# Mutating a nanobody against an archaeal DNA helicase

The target is a DNA helicase, or possibly one domain of it, from a Candidatus Woesearchaeota archaeon.

Target sequence: MIKIKTNQRIFITGKTQSGKTNFAKYLIRQLKNYIIYDIKREYSSFGIVVHTKKEFLISLKRGYSQIVIQPNDLSKENFNEICQIIFQKLTNIMLIVDEVHKFCTKSSIPYYLNAIVTVGASLGIGFMGISQRCANVHNDILASSEYIISFYQFLDNDINKLKEFLGTEAEKLKDIEYYYFLMFSIFDKKIKFYKPIKKI

Starting nanobody, numbered sequentially: QVQLQESGGGLVQPGGSLRLSCAASGSISSADALGWYRQAPGKQREQVATISSSGDTAYADSVKGRFTISRDNAKNTVYLQMNSLKPEDTAVYYCNAVYVGGGILQSHSWGQGTQVTVSS

Co-folded model of the target and the binder:
Amino acid sequence: MIKIKTNQRIFITGKTQSGKTNFAKYLIRQLKNYIIYDIKREYSSFGIVVHTKKEFLISLKRGYSQIVIQPNDLSKENFNEICQIIFQKLTNIMLIVDEVHKFCTKSSIPYYLNAIVTVGASLGIGFMGISQRCANVHNDILASSEYIISFYQFLDNDINKLKEFLGTEAEKLKDIEYYYFLMFSIFDKKIKFYKPIKKI
Amino acid sequence: QVQLQESGGGLVQPGGSLRLSCAASGSISSADALGWYRQAPGKQREQVATISSSGDTAYADSVKGRFTISRDNAKNTVYLQMNSLKPEDTAVYYCNAVYVGGGILQSHSWGQGTQVTVSS
């Protein structure tokens, strides 16, 4: 089974309801310290729920290290301010961003998100990006990832993007069953299809 | 804890270049990241460039393509090469070293700052 460490980079993609959220939860349960940017409010049971930058800072001061941010302010500017706090103040913690394509484009990325995904590993800051539209995600997120995981895909643009990282096996993603996935791991340099995880 | 000292600031015309240096009192190879920040009058301090211990870099959009961060571990020095300078680059520039340990909070060391002024 896949085991992750807090300082790693992980990208999870796939069509809605294909299994990506269930798999993300499976991975997050392995971590001691994490911050989930949870705009769809799917992770409330994973930690203390906060809604503002001020509440987030208070939770850190009180010693919480499993924090679920369900922001009232959905702007890219607010997201970048949260990333700033993480990048400039924290270590030994993973940032998990649901719907990461809402905060970047293929060619544009907030400074502190980019800093986390490129420099953050040396600061002990991990990253997990989750998106149903990987074609709209900034290349640095995918290029920095030690694990790239895709569930079912049917849009050509998303499959073509994934071919850059998963090779021609990505073309088979339109033919797999839900909860099956294709994974690249930098650690063994393998690109393989996997059966659904048994628990979660 | 290293002591950091910036140098190389000054007055330059738009379009010009400057190279900032930051000398450390100890080994910079022990820092987990090194960076340059700047602060213009009346504005918050902003990070403009970061380089990790593995050599990965990140740049603010406003300086990407114009500024280059580098490090020389043998000389215990970090550099910021600033090309195509604009009046908007006028600020005090600070060198920074970041250290991480077993907890969830970083440790930081800061330099004193060096003034860069871009004016015709």

All structures and binding changes here are computed predictions, not lab measurements.

## Step 1: A58S

Q: How does A58S affect predicted recognition of the target?

A: Recognition suffers badly. Ala58, in the binder's CDR2, rests against Ala115 on a target helix. With serine there, no reliable complex is predicted. A polar hydroxyl may be unwelcome at this nonpolar contact, though that is only an inference. Alanine stays.

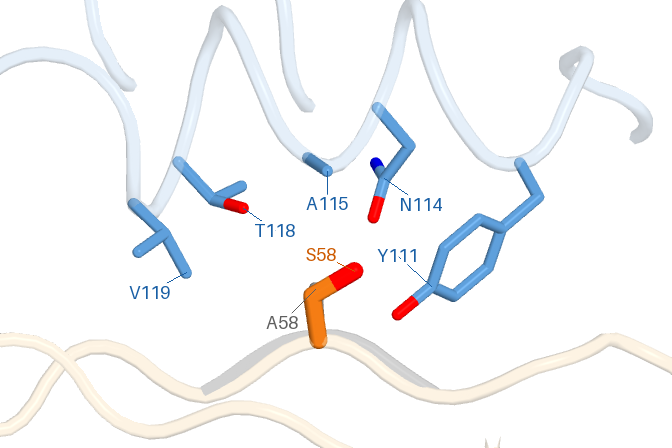
A58S is overlaid on the parent's pose near target Tyr111, Ala115 and Val119, with the old side chain gray, the new one orange and target residues blue. The close-ups each come from a single predicted structure, whose polar contacts are dashed; a bond that most other predictions lack is treated as absent in the text.

## Step 2: G101L

Q: Is the G101L variant predicted to retain less affinity than the parent sequence?

A: Yes, far less. Gly101 in CDR3 hydrogen-bonds through its backbone to target Asn92, and the leucine variant finds no convincing placement. Glycine allows backbone angles that leucine resists, and the loop may need them. The mutation is dropped.

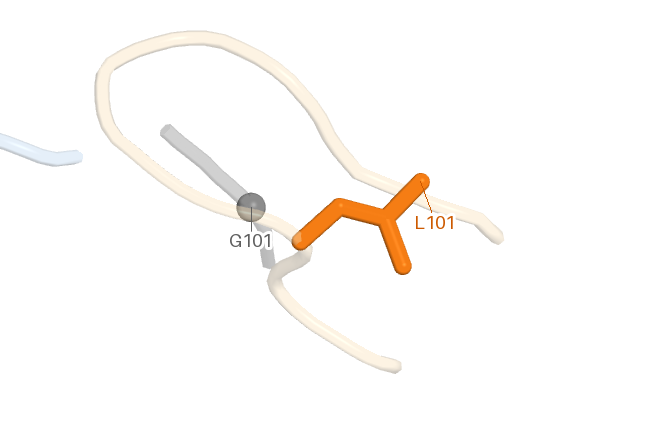
G101L is overlaid on the parent's pose, with no target residue near enough to draw.

## Step 3: L105F

Q: What is the predicted verdict on L105F: tighter, looser or the same?

A: Tighter. Leu105 in CDR3 only grazes target Lys89, Leu90 and Thr91, whereas phenylalanine packs against target Leu60 and Leu90. The larger ring seems to reach a hydrophobic patch that leucine leaves unused. L105F joins the parent sequence.

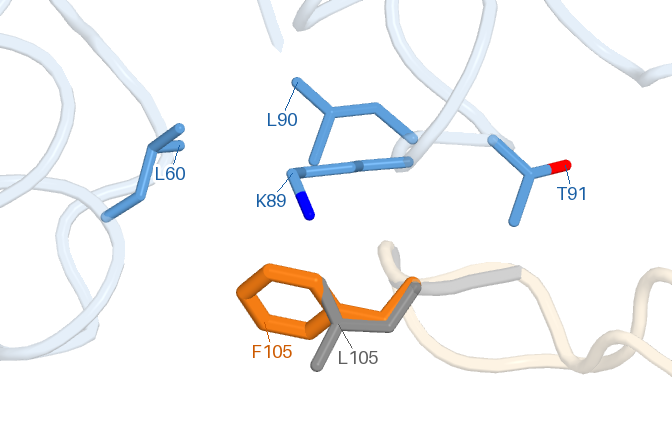
L105F is shown with target Leu60, Lys89, Leu90 and Thr91.

## Step 4: S54R/I104L

Q: If the parent sequence acquires S54R/I104L, which way is binding expected to move?

A: Upward, most likely. In CDR3, Leu104 keeps isoleucine's backbone hydrogen bond with target Thr91 and its packing on target Asn33 and Ser65, and it also reaches target Ile93. In CDR2, Ser54 brushes target Ser122, and arginine only brushes that residue and Ala121.

Leucine's added hydrophobic contact is a plausible explanation, but the mutations arrive together, so neither can take the credit. Both are carried forward.

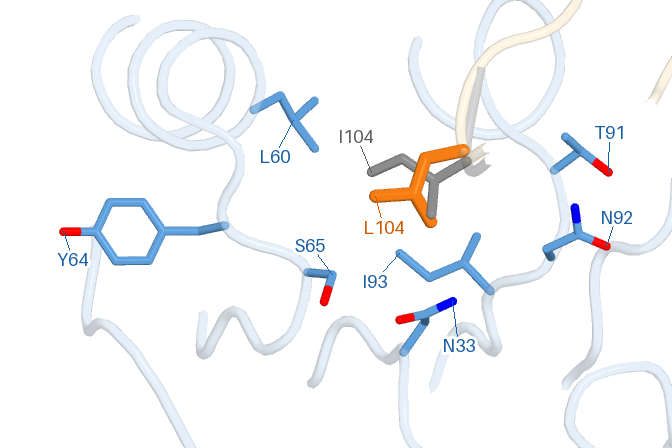
I104L is shown with target Asn33, Ser65, Thr91 and Ile93.

## Step 5: G103M/L104Y

Q: What does G103M/L104Y do to predicted recognition?

A: Recognition suffers. Tyr104 trades target Asn33 for Leu60 and adds a hydrogen bond to the backbone of target Tyr64. However, Met103 loses glycine's backbone bond to target Asn92, as do the binder's Gly101 and Gly102. Binder Gln47 also leaves target Phe87.

The glycine run's lost grip may outweigh the new contacts, although either mutation could be responsible. Neither is kept.

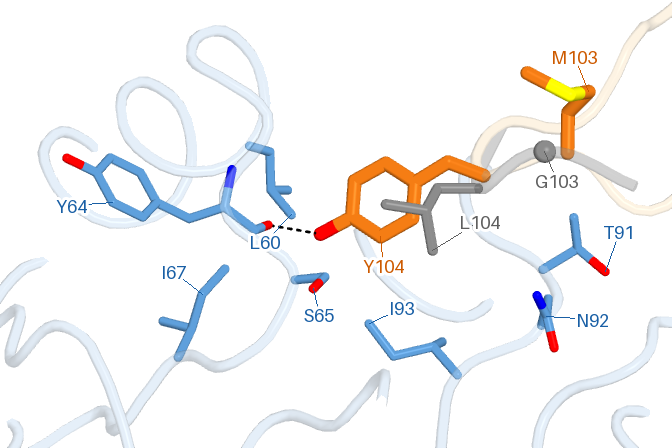
G103M/L104Y is shown with target Leu60, Tyr64, Asn92 and Ile93.

## Step 6: D32N

Q: Does D32N leave the binder with less predicted affinity than the parent sequence?

A: No, it holds more. Asp32 in CDR1 makes only glancing contact with target Ser122 and Leu123, while asparagine hydrogen-bonds to the Ser122 backbone. The two side chains are similar in size, but an amide can donate a hydrogen to a backbone carbonyl and a charged carboxylate cannot. That probably explains the gain, and D32N is adopted.

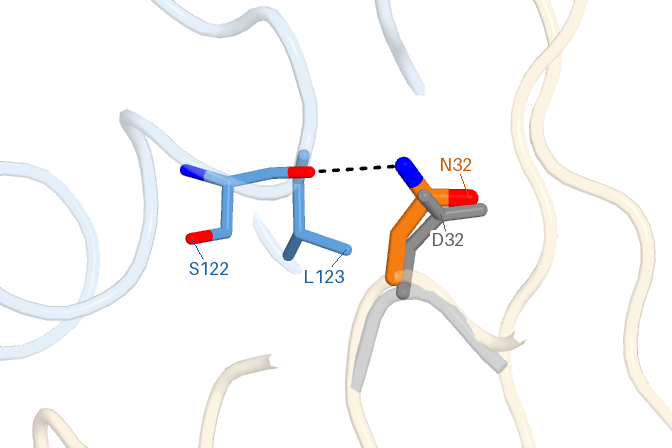
D32N is shown with target Ser122 and Leu123.

## Step 7: F105Y/Q106Y

Q: Is modelled binding tighter, looser or the same with F105Y/Q106Y?

A: Much looser. Tyr105 still packs on target Leu90 but loses Leu60. Tyr106 keeps glutamine's hydrogen bonds to the target backbone at Phe87 and Leu90 and gains packing on Thr91 and Leu123, yet its backbone pairing with target Lys89 disappears. Binder Gln47 also loses target Phe87.

The added bulk may push CDR3 out of position, but the two mutations' effects cannot be separated. Both are discarded.

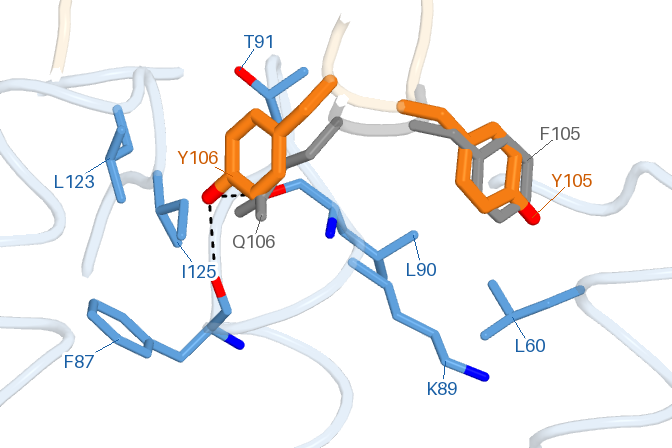
F105Y/Q106Y is shown with target Leu60, Phe87, Lys89, Leu90 and Leu123.

## Step 8: S52K

Q: Suppose the parent sequence gains S52K: where does predicted binding go?

A: Sharply downward. Ser52 in CDR2 hydrogen-bonds to target Ser122, while lysine finds no stable partner. Binder Ala33, Gln47 and Thr50 also lose contacts with target Leu123, Gln88 and Phe87, respectively, although binder Gln106 picks up target Thr91. The long, charged side chain probably cannot fit where serine does and shifts the binder. Serine stays.

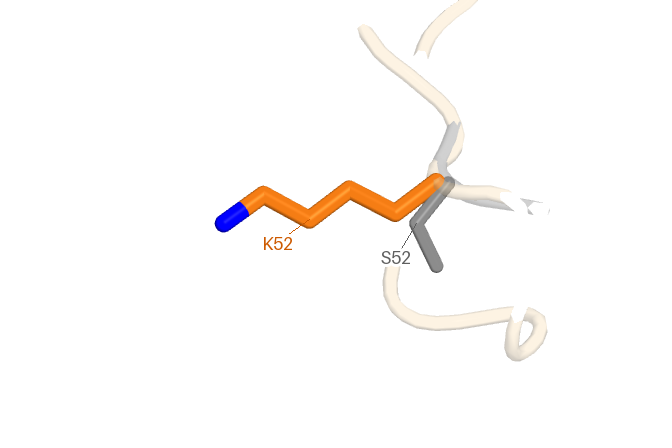
S52K is shown with the parent overlaid on the variant's pose and no target residue near enough to draw.

## Step 9: D56W

Q: How does predicted recognition respond to D56W?

A: It suffers. Aspartate and tryptophan at this CDR2 position both lie against target Thr118 and Val119, so the large ring gains no new partner. Binder Gln47 loses its hydrogen bond to target Gln88, but the contacts do not clearly explain the decline. Asp56 remains.

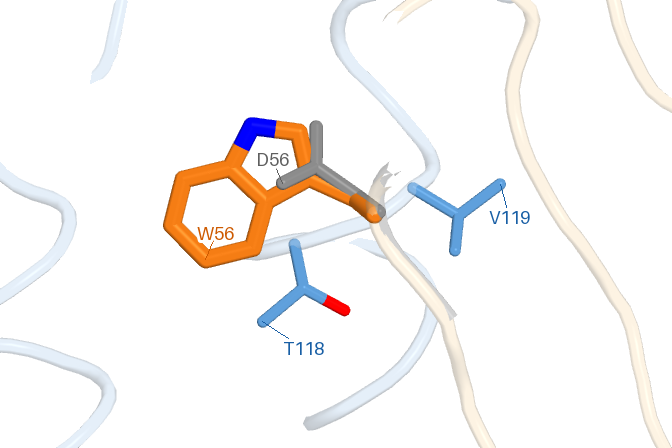
D56W is shown with target Thr118 and Val119.

## Step 10: Y59M

Q: Is the Y59M variant expected to have less affinity than the parent sequence?

A: No, it retains about the same. Tyrosine and methionine at this CDR2 position both merely skim target Tyr111, which suggests the side chain contributes little. The parent sequence keeps Tyr59.

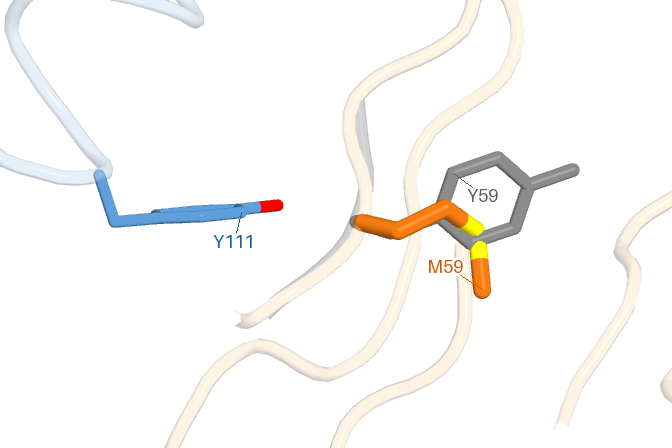
Y59M is shown with target Tyr111.

## Step 11: A58M

Q: What is the predicted verdict on A58M: tighter, looser or the same?

A: About the same. Ala58 now packs on target Tyr111 and Ala115, and methionine extends this to Asn114 and Val119. Binder Ser53 also gains a hydrogen bond to target Ser122. In exchange, binder Gln47 and Thr50 lose target Phe87, and Gln47 loses its bond to target Gln88. The gains and losses appear to cancel, and Ala58 stays.

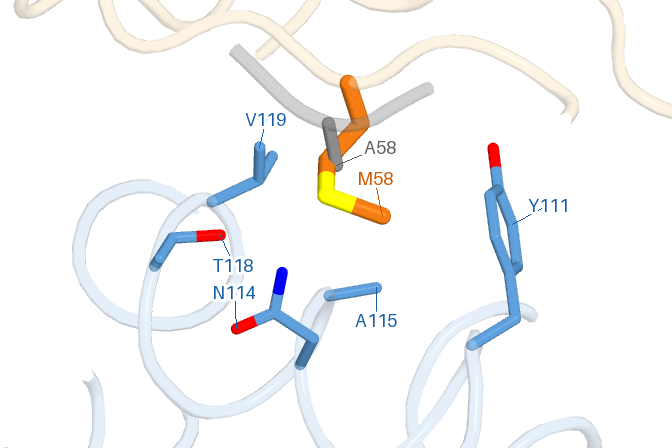
A58M is shown with target Tyr111, Asn114, Ala115 and Val119.

## Step 12: A58G

Q: If the parent sequence takes on A58G, which way should modelled binding move?

A: Downward, most likely. Without alanine's methyl group, the packing on target Tyr111 and Ala115 gives way to faint contact with Tyr111 and Val119. Binder Gln47 swaps target Phe87 and Gln88 for a hydrogen bond to Tyr111. Taken with the serine and methionine results, this suggests that position 58 needs a nonpolar side chain. A58G is dropped.

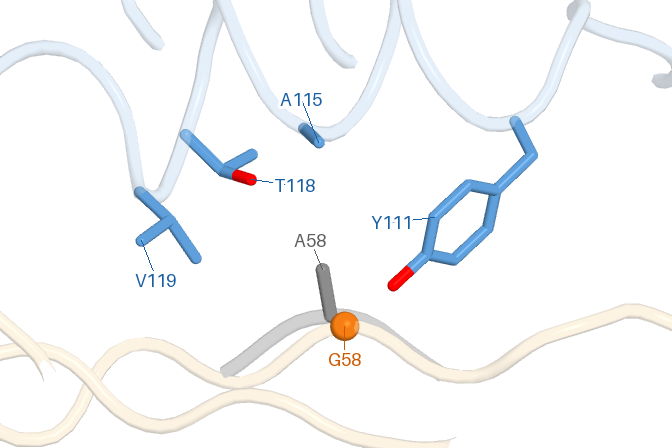
A58G is shown with target Tyr111, Ala115, Thr118 and Val119.

## Step 13: N32L/L104H

Q: What effect does N32L/L104H have on predicted recognition?

A: Recognition suffers greatly. Leu32 packs on target Leu123 but gives up asparagine's hydrogen bond to the Ser122 backbone. His104 keeps target Asn33 and the backbone bond with Thr91, while losing Ser65 and Ile93. Nearby, binder Val100 comes off target Thr91 and Leu123, and binder Gly101 releases target Asn92.

Both mutations remove contacts that came with earlier gains, so either may be to blame. Neither is kept.

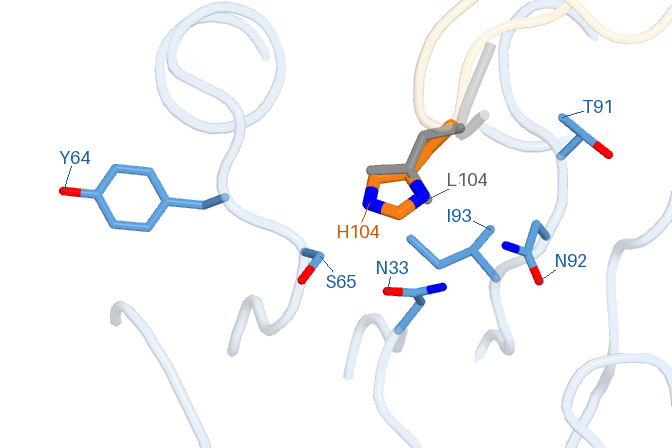
L104H is shown with target Asn33, Ser65, Thr91 and Ile93.

## Step 14: S53T

Q: Does S53T lower predicted affinity relative to the parent sequence?

A: No, it stays about the same. Serine and threonine at this CDR2 position both make only marginal contact with target Ser122, so the extra methyl group seems to have little to do. Ser53 remains.

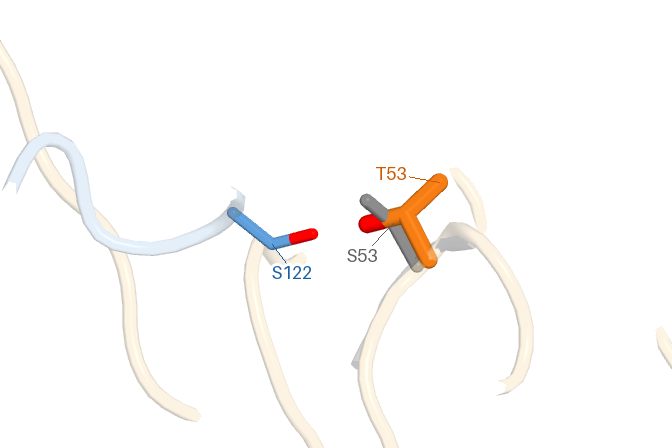
S53T is shown with target Ser122.

## Step 15: L104D

Q: Is L104D predicted to make binding tighter, looser or the same?

A: Far looser. Leu104 lies against target Asn33, Ser65 and Ile93, and with aspartate no dependable complex is predicted. Placing a charge against Ile93 would strip water from the carboxylate while sacrificing hydrophobic contact, which may explain the drop. Leucine stays.

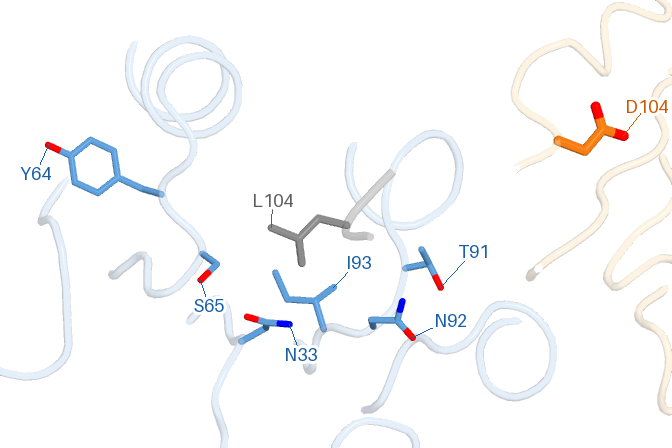
L104D is overlaid on the parent's pose near target Asn33, Ser65, Thr91 and Ile93.

## Step 16: Q106E

Q: Should the parent sequence acquire Q106E, which way is binding expected to go?

A: Downward, most likely. Glutamate preserves the packing on target Gln88, Lys89 and Leu90 and the backbone pairing with Lys89. It loses glutamine's hydrogen bonds to the target backbone at Phe87 and Leu90, probably because it has no amide hydrogens to donate. Binder Phe105 also loses target Leu60, and binder Gln47 loses target Phe87. Gln106 stays.

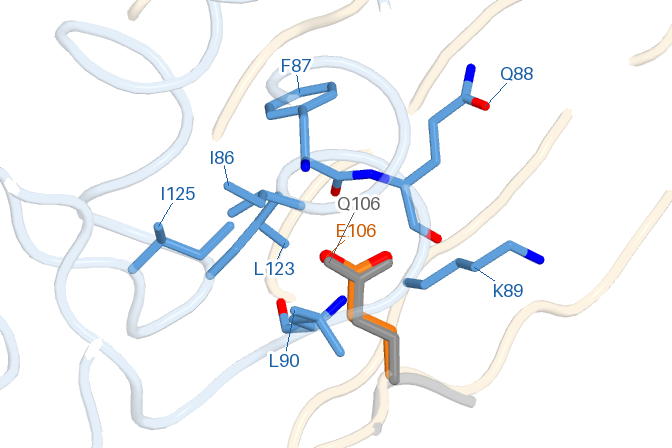
Q106E is shown with target Phe87, Gln88, Lys89 and Leu90.

## What this target wants from a binder

The best design carries D32N/S54R/I104L/L105F. It is predicted to bind far better than the starting nanobody, with a confidently modelled interface.

Final sequence: QVQLQESGGGLVQPGGSLRLSCAASGSISSANALGWYRQAPGKQREQVATISSRGDTAYADSVKGRFTISRDNAKNTVYLQMNSLKPEDTAVYYCNAVYVGGGLFQSHSWGQGTQVTVSS

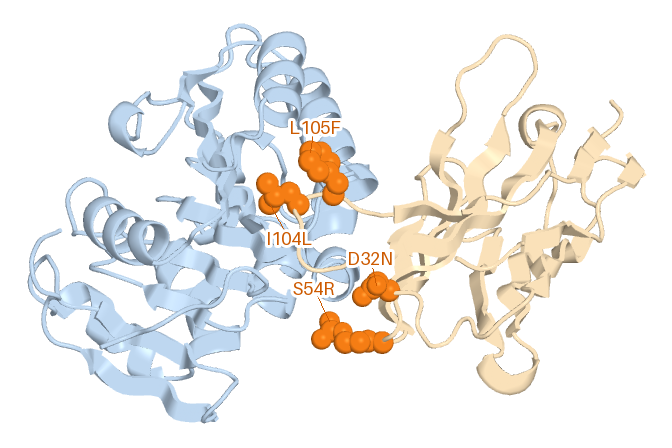
The final complex shows the target in pale blue and the binder in pale orange, with side chains that differ from the start as orange spheres.

The predictions favor a CDR3 that follows the target's Phe87 to Asn92 stretch, largely through backbone hydrogen bonds. That means keeping binder Gly101 to Gly103 beside target Asn92, a leucine at 104 against target Ile93, and a phenylalanine at 105 against target Leu60 and Leu90. Binder position 106 appears to need a hydrogen-bond donor, with glutamine the best tried.

Along the target's Tyr111 to Leu123 surface, the predictions favor compact polar side chains at binder positions 32 and 52, where asparagine and serine bond to target Ser122. Position 58 does best with a nonpolar side chain against target Tyr111 and Ala115, and alanine is enough. Binder Ala33, Thr50, Val98 and Val100 supply further packing but remain untested, while positions 53 and 59 tolerate the substitutions tried.

The predictions argue against bulky residues in the glycine run, negative charges at 104 or 106, lysine at 52, tryptophan at 56, and serine or glycine at 58. Added contacts seem to help most when the existing hydrogen bonds and packing survive.